# Reading a Nanobody Interface on the Iron Reductase FhuF

The target is the siderophore-iron reductase FhuF from Rhizobiaceae, or possibly one domain of it. The binder is a nanobody, a single antibody domain that reaches its target mainly through three loops, CDR1, CDR2 and CDR3. Residues in both chains are numbered sequentially from the first residue shown.

Target sequence: MASASRQDMNMQDRPRDLSPAFSGEHSWCRDKMMLSEDLAGGVPLPAFFRDGGFQRAIDRYAEVCGGSDRRAIVSMWSLYYFSGLSIPYLLARRLAAQALPVAFEEMTIALDDAGLPRAFGVPHAGTIESEIETESFATVGPLLETHLGEAVMRLKACGISAKLCWNNAAVYIDYALRLTGEEPSGGPDLPLFLRGCLPDGGVNPFCGCVSYLDEEGEQVARRKVCCLRYMLPGIPSCGKLCALPSQRNPQ

Starting nanobody sequence: QVQLVESGGGLVQAGGSLRLSCAASGSISSMVRAGWYRQAPGKQREVVATSFSAVRTRYADSVKGRFTISRDNDKNTVDLQMNNLKPEDTADYYCRALFNYSPLYLRSYWGQGTQVTVSS

Predicted starting complex, target first:
Amino acid sequence: MASASRQDMNMQDRPRDLSPAFSGEHSWCRDKMMLSEDLAGGVPLPAFFRDGGFQRAIDRYAEVCGGSDRRAIVSMWSLYYFSGLSIPYLLARRLAAQALPVAFEEMTIALDDAGLPRAFGVPHAGTIESEIETESFATVGPLLETHLGEAVMRLKACGISAKLCWNNAAVYIDYALRLTGEEPSGGPDLPLFLRGCLPDGGVNPFCGCVSYLDEEGEQVARRKVCCLRYMLPGIPSCGKLCALPSQRNPQ
Amino acid sequence: QVQLVESGGGLVQAGGSLRLSCAASGSISSMVRAGWYRQAPGKQREVVATSFSAVRTRYADSVKGRFTISRDNDKNTVDLQMNNLKPEDTADYYCRALFNYSPLYLRSYWGQGTQVTVSS
């Protein structure tokens, strides 16, 4: 009860850092994930998808980017969704042992003026574990089980394939795993992209989404399914990551 | 293209100290992870210390309490202070750094190595 008036009294209050992991080179994560109480314009995720918010966001983004292919527009929108969700979660988990509460039904989303995902709100700061977990399935699993499955189902209903959605999520998960892994023999954590089954025996939707190639002495990541960004005006290709050979060396 | 250049290696008596320095030059971007590795003759290269971020650093058990990694992202350097050196610390030491050039584009580089010899 008194908290609201104290917050109002301090006009210079800054959003509390949700995680010590959101510092230095990762400080941009402070703008992407915060407590729901600090997220201006946040809407509960279930309501956002149920009540037409997603359709309005896609319509706005189509207008702003000038694109006409609806699948490409949704795919590009989802890249911002998965990046702002997956990277902050994994960095908090793998740099600070902090298990953020990222269940779909408990989170909020706010959009930017272009209708793209700007930031997510979580209900609390989660829990701090006694040790940093480094195993990919152990750190990715809670996000997969409590959020990504539902998000993919909602996005699939809008005309893009589940495989495309999983691949869009996979590239940001791969990025976060590479940032936080050690490489004494090289390479990121490969079991997530190589194993057909999750540890509990269920189907692993990330299997095959990202592969690694040795090109001119450099390990290069390659996605299996195209994100369709080449269909949108003014959007740069993802270069060597791109599933389409013609897009790998953009001019 | 980034080049990593190590310095500070050499011969030191057991119990002594050395400070290794690694400086990056070339097409520098944001350094998001850096570490020191070592390889003794006939052995596999192993991680000595890794600076993952401002809040996470990891050391091999064999060097905890004796070695300290530090990173300066403004100067693009990563240093390894090695105290209370032991003969088993004798190895070639390699710097490795990971740079983020754009969303989803990470590149890592190895240094050429610097020799540390700890005499008994």
């Amino acid at each position: 009860m008194a908290s609201a008036s104290r917050q109002d009294m301090n006009m210079q209050d800054r959003p509390r850092d949700l995680s010590p992991a959101f510092s230095g080179e990762h400080s941009w994560c402070r703008d992407k994930m915060m407590l729901s109480e600090d997220l201006a314009g946040g809407v509960p995720l279930p309501a956002f998808f149920r009540d037409g918010g997603f359709q309005r966001a896609i319509d706005r983004y189509a207008e702003v980017c000038g694109g006409s292919d609806r699948r490409a527009i949704v795919s590009m929108w989802s890249l911002y969704y998965f990046s702002g969700l997956s990277i902050p979660y994994l960095l908090a988990r793998r740099l600070a042992a902090q298990a953020l509460p990222v269940a779909f039904e408990e989170m909020t989303i706010a959009l930017d003026d272009a209708g793209l995902p700007r930031a997510f709100g979580v209900p609390h700061a989660g829990t701090i574990e006694s040790e940093i977990e480094t195993e990919s399935f152990a750190t990715v699993g809670p996000l997969l089980e409590t959020h990504l499955g539902e998000a993919v189902m909602r996005l699939k209903a809008c005309g893009i394939s589940a495989k495309l959605c999983w691949n869009n999520a996979a590239v940001y998960i791969d990025y976060a795993l590479r940032l936080t892994g050690e490489e004494p023999s090289g390479g990121p954590d490969l079991p997530l992209f190589l194993r057909g089954c999750l540890p509990d025996g269920g189907v692993n939707p990330f299997c095959g989404c990202v592969s690694y190639l040795d090109e001119e002495g450099e390990q290069v990541a390659r996605r299996k399914v195209c994100c369709l960004r080449y269909m949108l005006p003014g959007i740069p290709s993802c270069g060597k990551l791109c599933a389409l050979p013609s897009q790998r060396n953009p001019q | 293209q980034v080049q990593l250049v190590e310095s500070g290696g050499g011969l030191v008596q057991a119990g002594g100290s050395l400070r290794l320095s690694c400086a990056a030059s070339g097409s520098i971007s944001s350094m998001v992870r850096a570490g020191w590795y070592r390889q003794a003759p006939g052995k596999q290269r192993e991680v000595v210390a890794t600076s993952f971020s401002a809040v996470r650093t990891r050391y091999a058990d064999s060097v905890k309490g004796r070695f300290t990694i530090s990173r300066d992202n403004d100067k693009n350097t990563v240093d390894l202070q090695m105290n209370n050196l032991k003969p088993e610390d004798t190895a070639d030491y390699y710097c490795r750094a990971l740079f983020n050039y754009s969303p989803l584009y990470l590149r890592s580089y190895w240094g050429q190595g610097t020799q540390v010899t700890v005499s008994s």

Structures and binding outcomes alike are computed here, and no experiment has tested them.

## The site and the starting contacts

The target site combines a greasy surface with a ring of acids. Helices supply L95, Y172, Y175, R178 and L179, while E25, E182 and E183 lie in loops and E218 lies in a strand.

In the starting model, the nanobody's CDR1 places V32 on E25 and L179, and R33 beside E183. In CDR2, F52, S53 and V55 all touch L95, T50 hydrogen-bonds to E182, and R58 forms a salt bridge with E182. R56 hydrogen-bonds to the backbone of R94. In CDR3, R96 pairs with E183, L98 rests on L179, N100 hydrogen-bonds to Y175, L104 and L106 cover the Y175 helix, and R107 pairs with E218.

This starting design is the first template. Each mutation is judged against the template of the moment, which is replaced only when a variant is predicted to be better.

## CDR3 along the Y175 helix and E218

Trial 1 makes the mutation R107T, near the end of CDR3. Predicted affinity falls, and the template stays as it is. In the template, the binder's R107 packs against the target's E218 and forms a salt bridge with it. T107 makes no steady contact with the target. Threonine carries no charge, so the likely cost is the lost attraction to an acid.

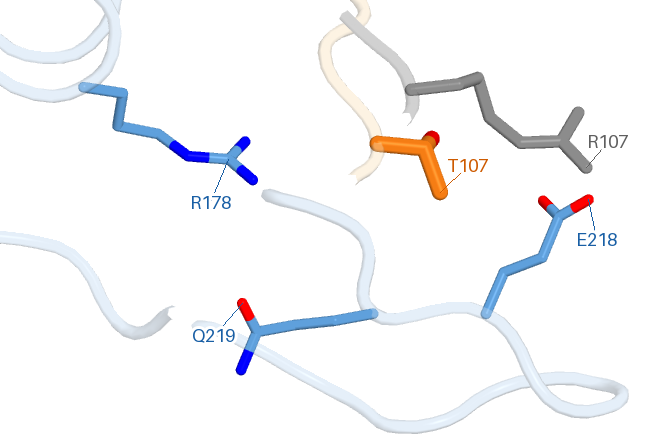
Close-up of R107T, with the old side chain in gray, the new one in orange and the target's R178, E218 and Q219 in blue. The close-ups each come from a single predicted structure, whose polar contacts are dashed; the discussion ignores those that don't recur across predictions.

Trial 2 turns to the neighboring leucine with L106W. The predicted effect is strongly negative, and the template is kept. L106 nestles against the target's Y175, R178 and L179. With tryptophan there, the model no longer settles on a reliable binding arrangement, so no new contacts can be read. The much larger side chain probably does not fit the space that leucine fills.

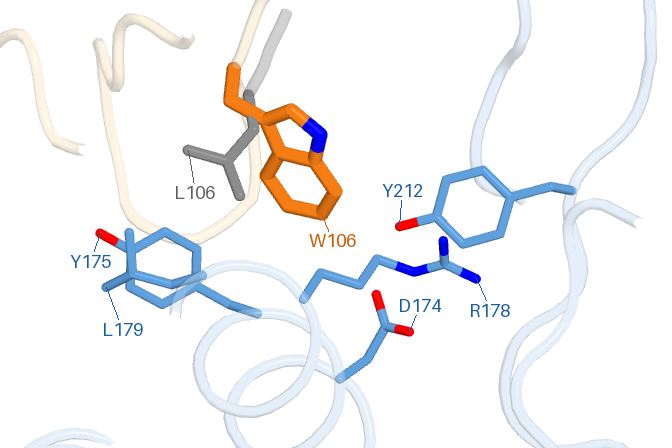
Close-up of L106W with the target's D174, Y175, R178, L179 and Y212.

Trial 3 tests N100W, earlier in the same loop. Predicted affinity drops sharply, and the mutation is not carried forward. N100 both hydrogen-bonds to and packs against the target's Y175. The tryptophan variant yields no dependable pose. Tryptophan is far bulkier than asparagine and lacks its amide, and either difference could be responsible.

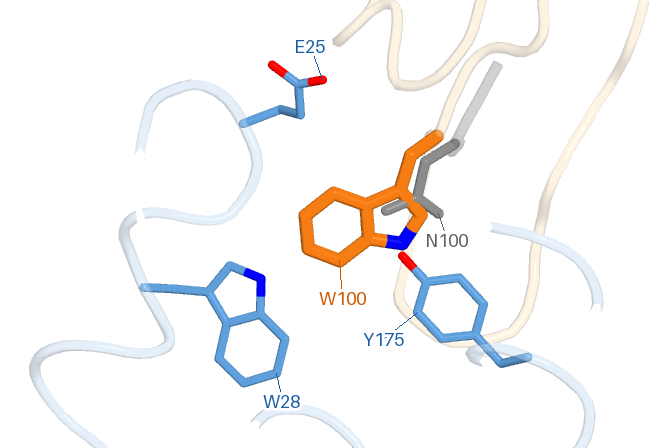
Close-up of N100W with the target's E25, W28 and Y175.

Trial 4 makes the mutation Y105L. Predicted affinity is essentially unchanged, and the template stays in place. Y105 only grazes the target's E218, and L105 has no steady contact at all. With so little to lose, it is reasonable to infer that the tyrosine contributes little here.

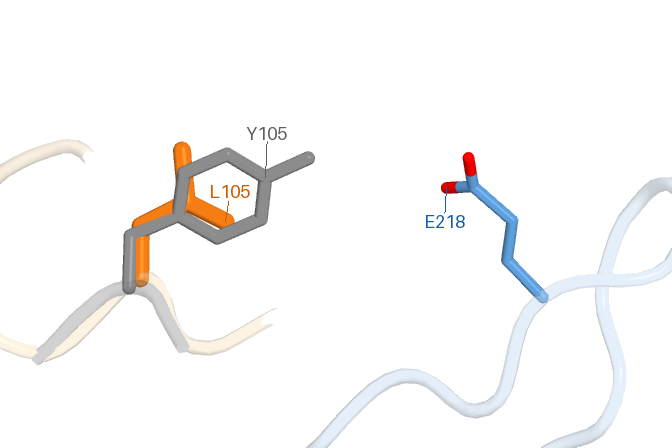
Close-up of Y105L with the target's E218.

Trial 5 tries a different replacement at the same position, Y105W. This time the predicted effect is negative, and the template again stands. The slight touch on E218 gives way to an equally slight one on K240. Elsewhere, the binder's T50 loses its hydrogen bond to and packing on E182, and L104 no longer packs on V171. Since leucine is tolerated at 105, the loss of tyrosine alone does not explain the fall; the extra bulk of tryptophan may disturb the neighboring contacts.

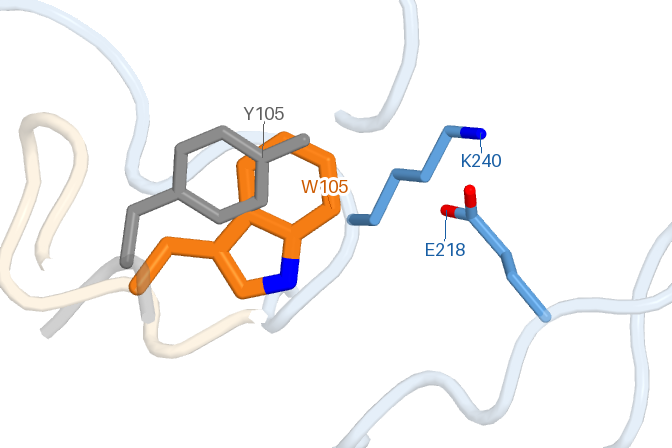
Close-up of Y105W with the target's E218 and K240.

Trial 6 shortens a greasy side chain with L104V. Predicted affinity falls, so L104 remains in the template. Leucine at 104 packs on the target's V171, Y172, Y175 and L241, whereas valine keeps only Y172 and Y175. T50 also loses its contacts with E182, and F52 its packing on G181. The smaller valine probably covers too little of this hydrophobic surface.

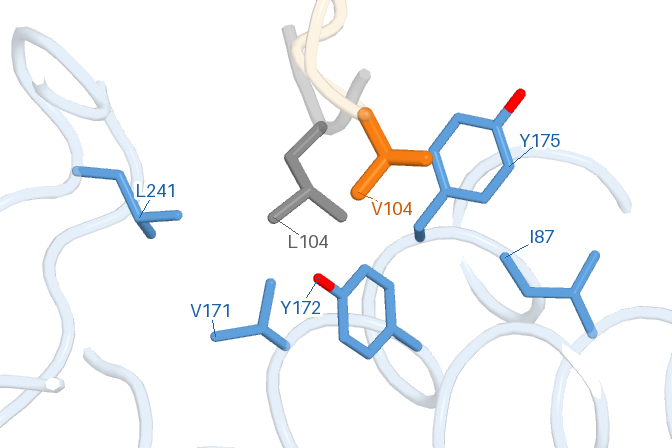
Close-up of L104V with the target's I87, V171, Y172, Y175 and L241.

Trial 7 returns to position 106 with L106Y. The prediction is much worse than the template, which is retained. The leucine's contacts with Y175, R178 and L179 cannot be compared with new ones, because the tyrosine variant gives no trustworthy pose. As with tryptophan, a larger aromatic side chain seems poorly suited to this spot.

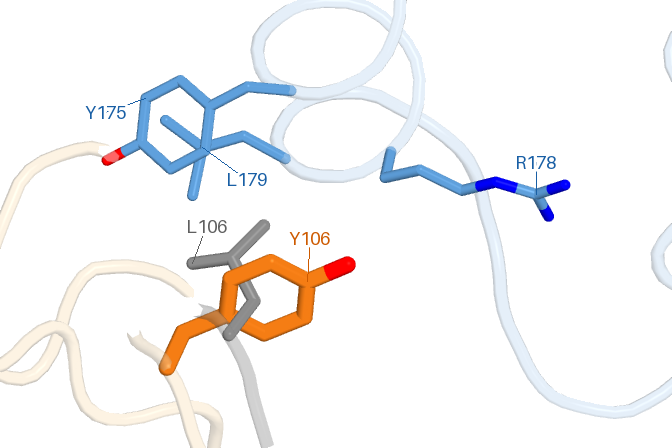
Close-up of L106Y with the target's Y175, R178 and L179.

## CDR2 beside L95 and E182

Trial 8 moves to CDR2 with F52L. Predicted affinity falls steeply, and F52 is kept. The phenylalanine packs on the target's L95, T180, G181 and E182; the leucine holds on to E182 alone. T50 loses its contacts with E182, and R96 its hydrogen bond to the backbone of E183. Leucine is greasy too, but it is smaller and has no aromatic ring, so it may not span the same surface.

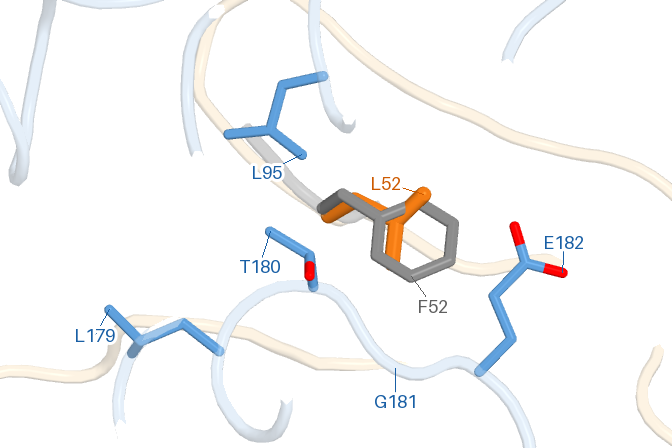
Close-up of F52L with the target's L95, L179, T180, G181 and E182.

Trial 9 alters the next residue with S53F. The predicted effect is heavily negative, and the template does not change. S53 is a small side chain packed on the target's L95. After the swap to phenylalanine, the predicted complex has no well-defined arrangement. A greasy ring might seem a natural partner for L95, so size is the more likely obstacle.

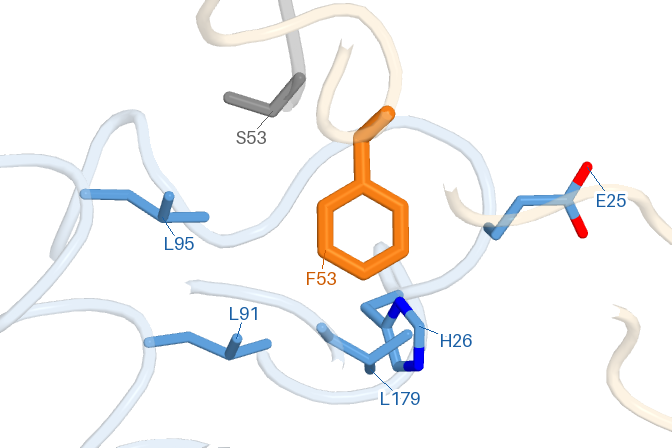
Close-up of S53F with the target's E25, H26, L91, L95 and L179.

## Position 106 in CDR3

Trial 10 makes the mutation L106F. Predicted affinity again falls a long way, and L106 stays. The template's leucine touches Y175, R178 and L179, and the phenylalanine variant offers no pose firm enough to interpret. Phenylalanine lacks tyrosine's hydroxyl, so polarity cannot be the whole problem at 106; the aromatic ring's size or shape is the likelier common factor.

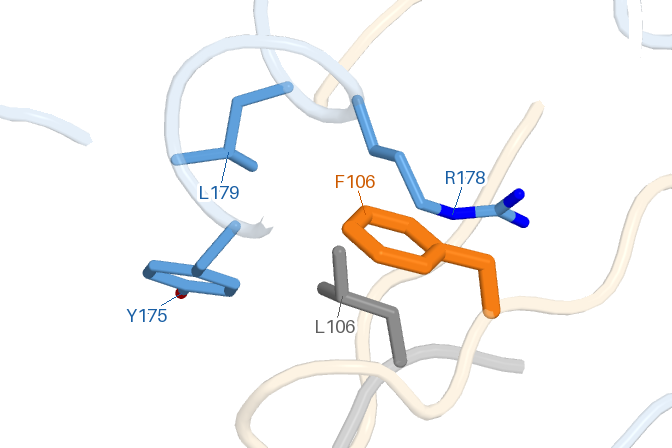
Close-up of L106F with the target's Y175, R178 and L179.

## CDR1 facing G181 and E183

Trial 11 changes CDR1 with R33F. The variant is predicted to be far worse, and the template is unchanged. R33 hydrogen-bonds to the backbone of the target's R178 and G181 and forms a salt bridge with E183. Phenylalanine can do neither, and the model finds no convincing pose. The loss of polar contacts is a plausible reason.

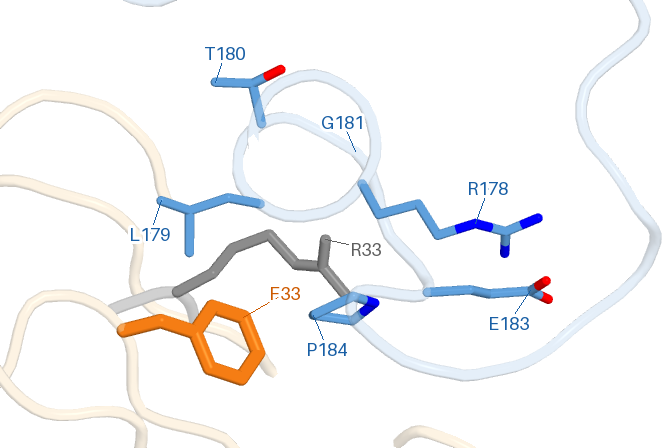
Close-up of R33F with the target's R178, L179, T180, G181, E183 and P184.

Trial 12 places a different side chain at the same position, R33Q. Predicted affinity rises, and R33Q becomes part of the new template. The salt bridge with E183 disappears, but Q33 hydrogen-bonds to the backbone of L179 and G181. Glutamine is uncharged yet polar, which suggests that hydrogen bonding matters more here than charge. The contacts alone do not show why giving up a salt bridge should bring a gain.

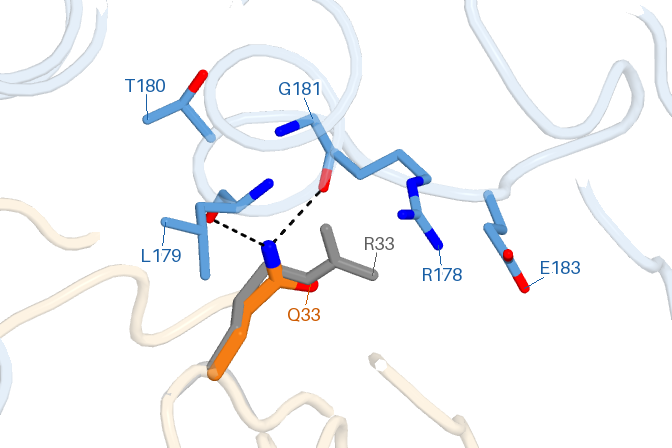
Close-up of R33Q with the target's R178, L179, T180, G181 and E183.

## CDR2 between P20 and T180

Trial 13 builds on the R33Q template with V55I in CDR2. The predicted effect is positive, so the template now carries R33Q/V55I. V55 packs on the target's P20 and L95; I55 keeps both and adds A21 and A96. Isoleucine is slightly larger than valine and just as greasy, so fuller hydrophobic cover is a reasonable explanation.

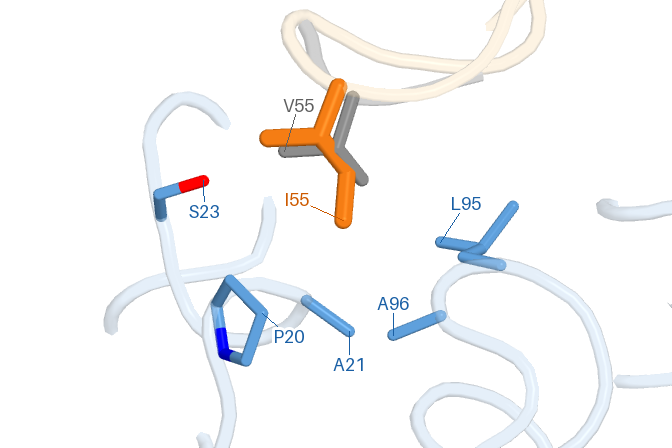
Close-up of V55I with the target's P20, A21, S23, L95 and A96.

Trial 14 revisits position 52 in this template with F52I. Predicted affinity falls, and F52 remains. In the current template, F52 packs on T180, G181 and E182, while I52 loses G181. L104 gains packing on V171, but V32 loses H26, V47 loses E182, and T50 loses its hydrogen bond to E182. Like leucine, isoleucine is smaller than phenylalanine and lacks its ring, which may leave this patch less well covered.

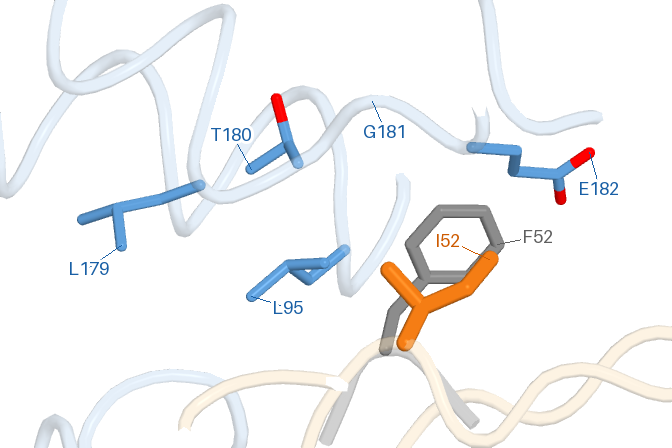
Close-up of F52I with the target's L95, L179, T180, G181 and E182.

## The complete interface

The best design overall is the template carrying R33Q/V55I, predicted to bind far better than the starting nanobody.

Final nanobody sequence: QVQLVESGGGLVQAGGSLRLSCAASGSISSMVQAGWYRQAPGKQREVVATSFSAIRTRYADSVKGRFTISRDNDKNTVDLQMNNLKPEDTADYYCRALFNYSPLYLRSYWGQGTQVTVSS

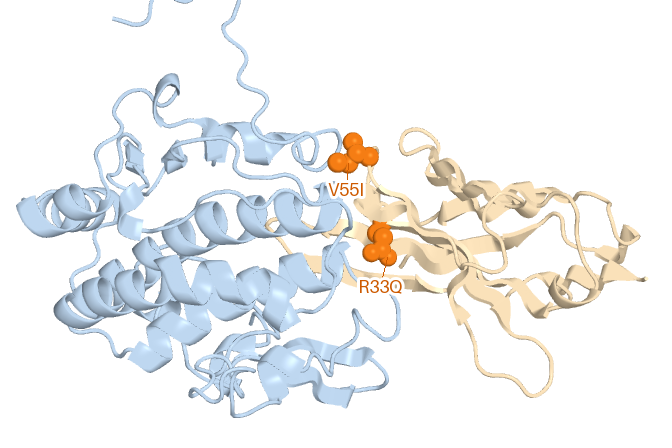
The whole final complex, with the target in pale blue, the binder in pale orange, and the side chains at 33 and 55, which differ from the start, as orange spheres.

## What this target wants from a binder

The predictions favor a binder that covers the greasy helical surface and answers the acids around it. In CDR3, they favor leucine at 106 over all three aromatic residues tried, and leucine at 104 over the smaller valine. N100 is best left in place beside Y175, at least in preference to tryptophan. R107 suits E218 better than an uncharged threonine does. Position 105 is more forgiving: leucine matches tyrosine, but tryptophan does not.

In CDR2, the predictions favor phenylalanine at 52 over leucine or isoleucine, a small serine at 53 over phenylalanine, and isoleucine at 55 over valine. In CDR1, position 33 appears to need a polar side chain that can reach the target's backbone, with glutamine preferred to arginine and phenylalanine strongly disfavored.

Other contacts suggest partners worth preserving, though no mutation tests them directly: T50 and R58 with E182, R96 with E183, and L98 with L179. The broad caution is against adding bulk where a side chain already fits closely, and against trimming the greasy residues that cover the helices. A charge facing an acid is often useful, but position 33 shows that it is not always the predicted best choice.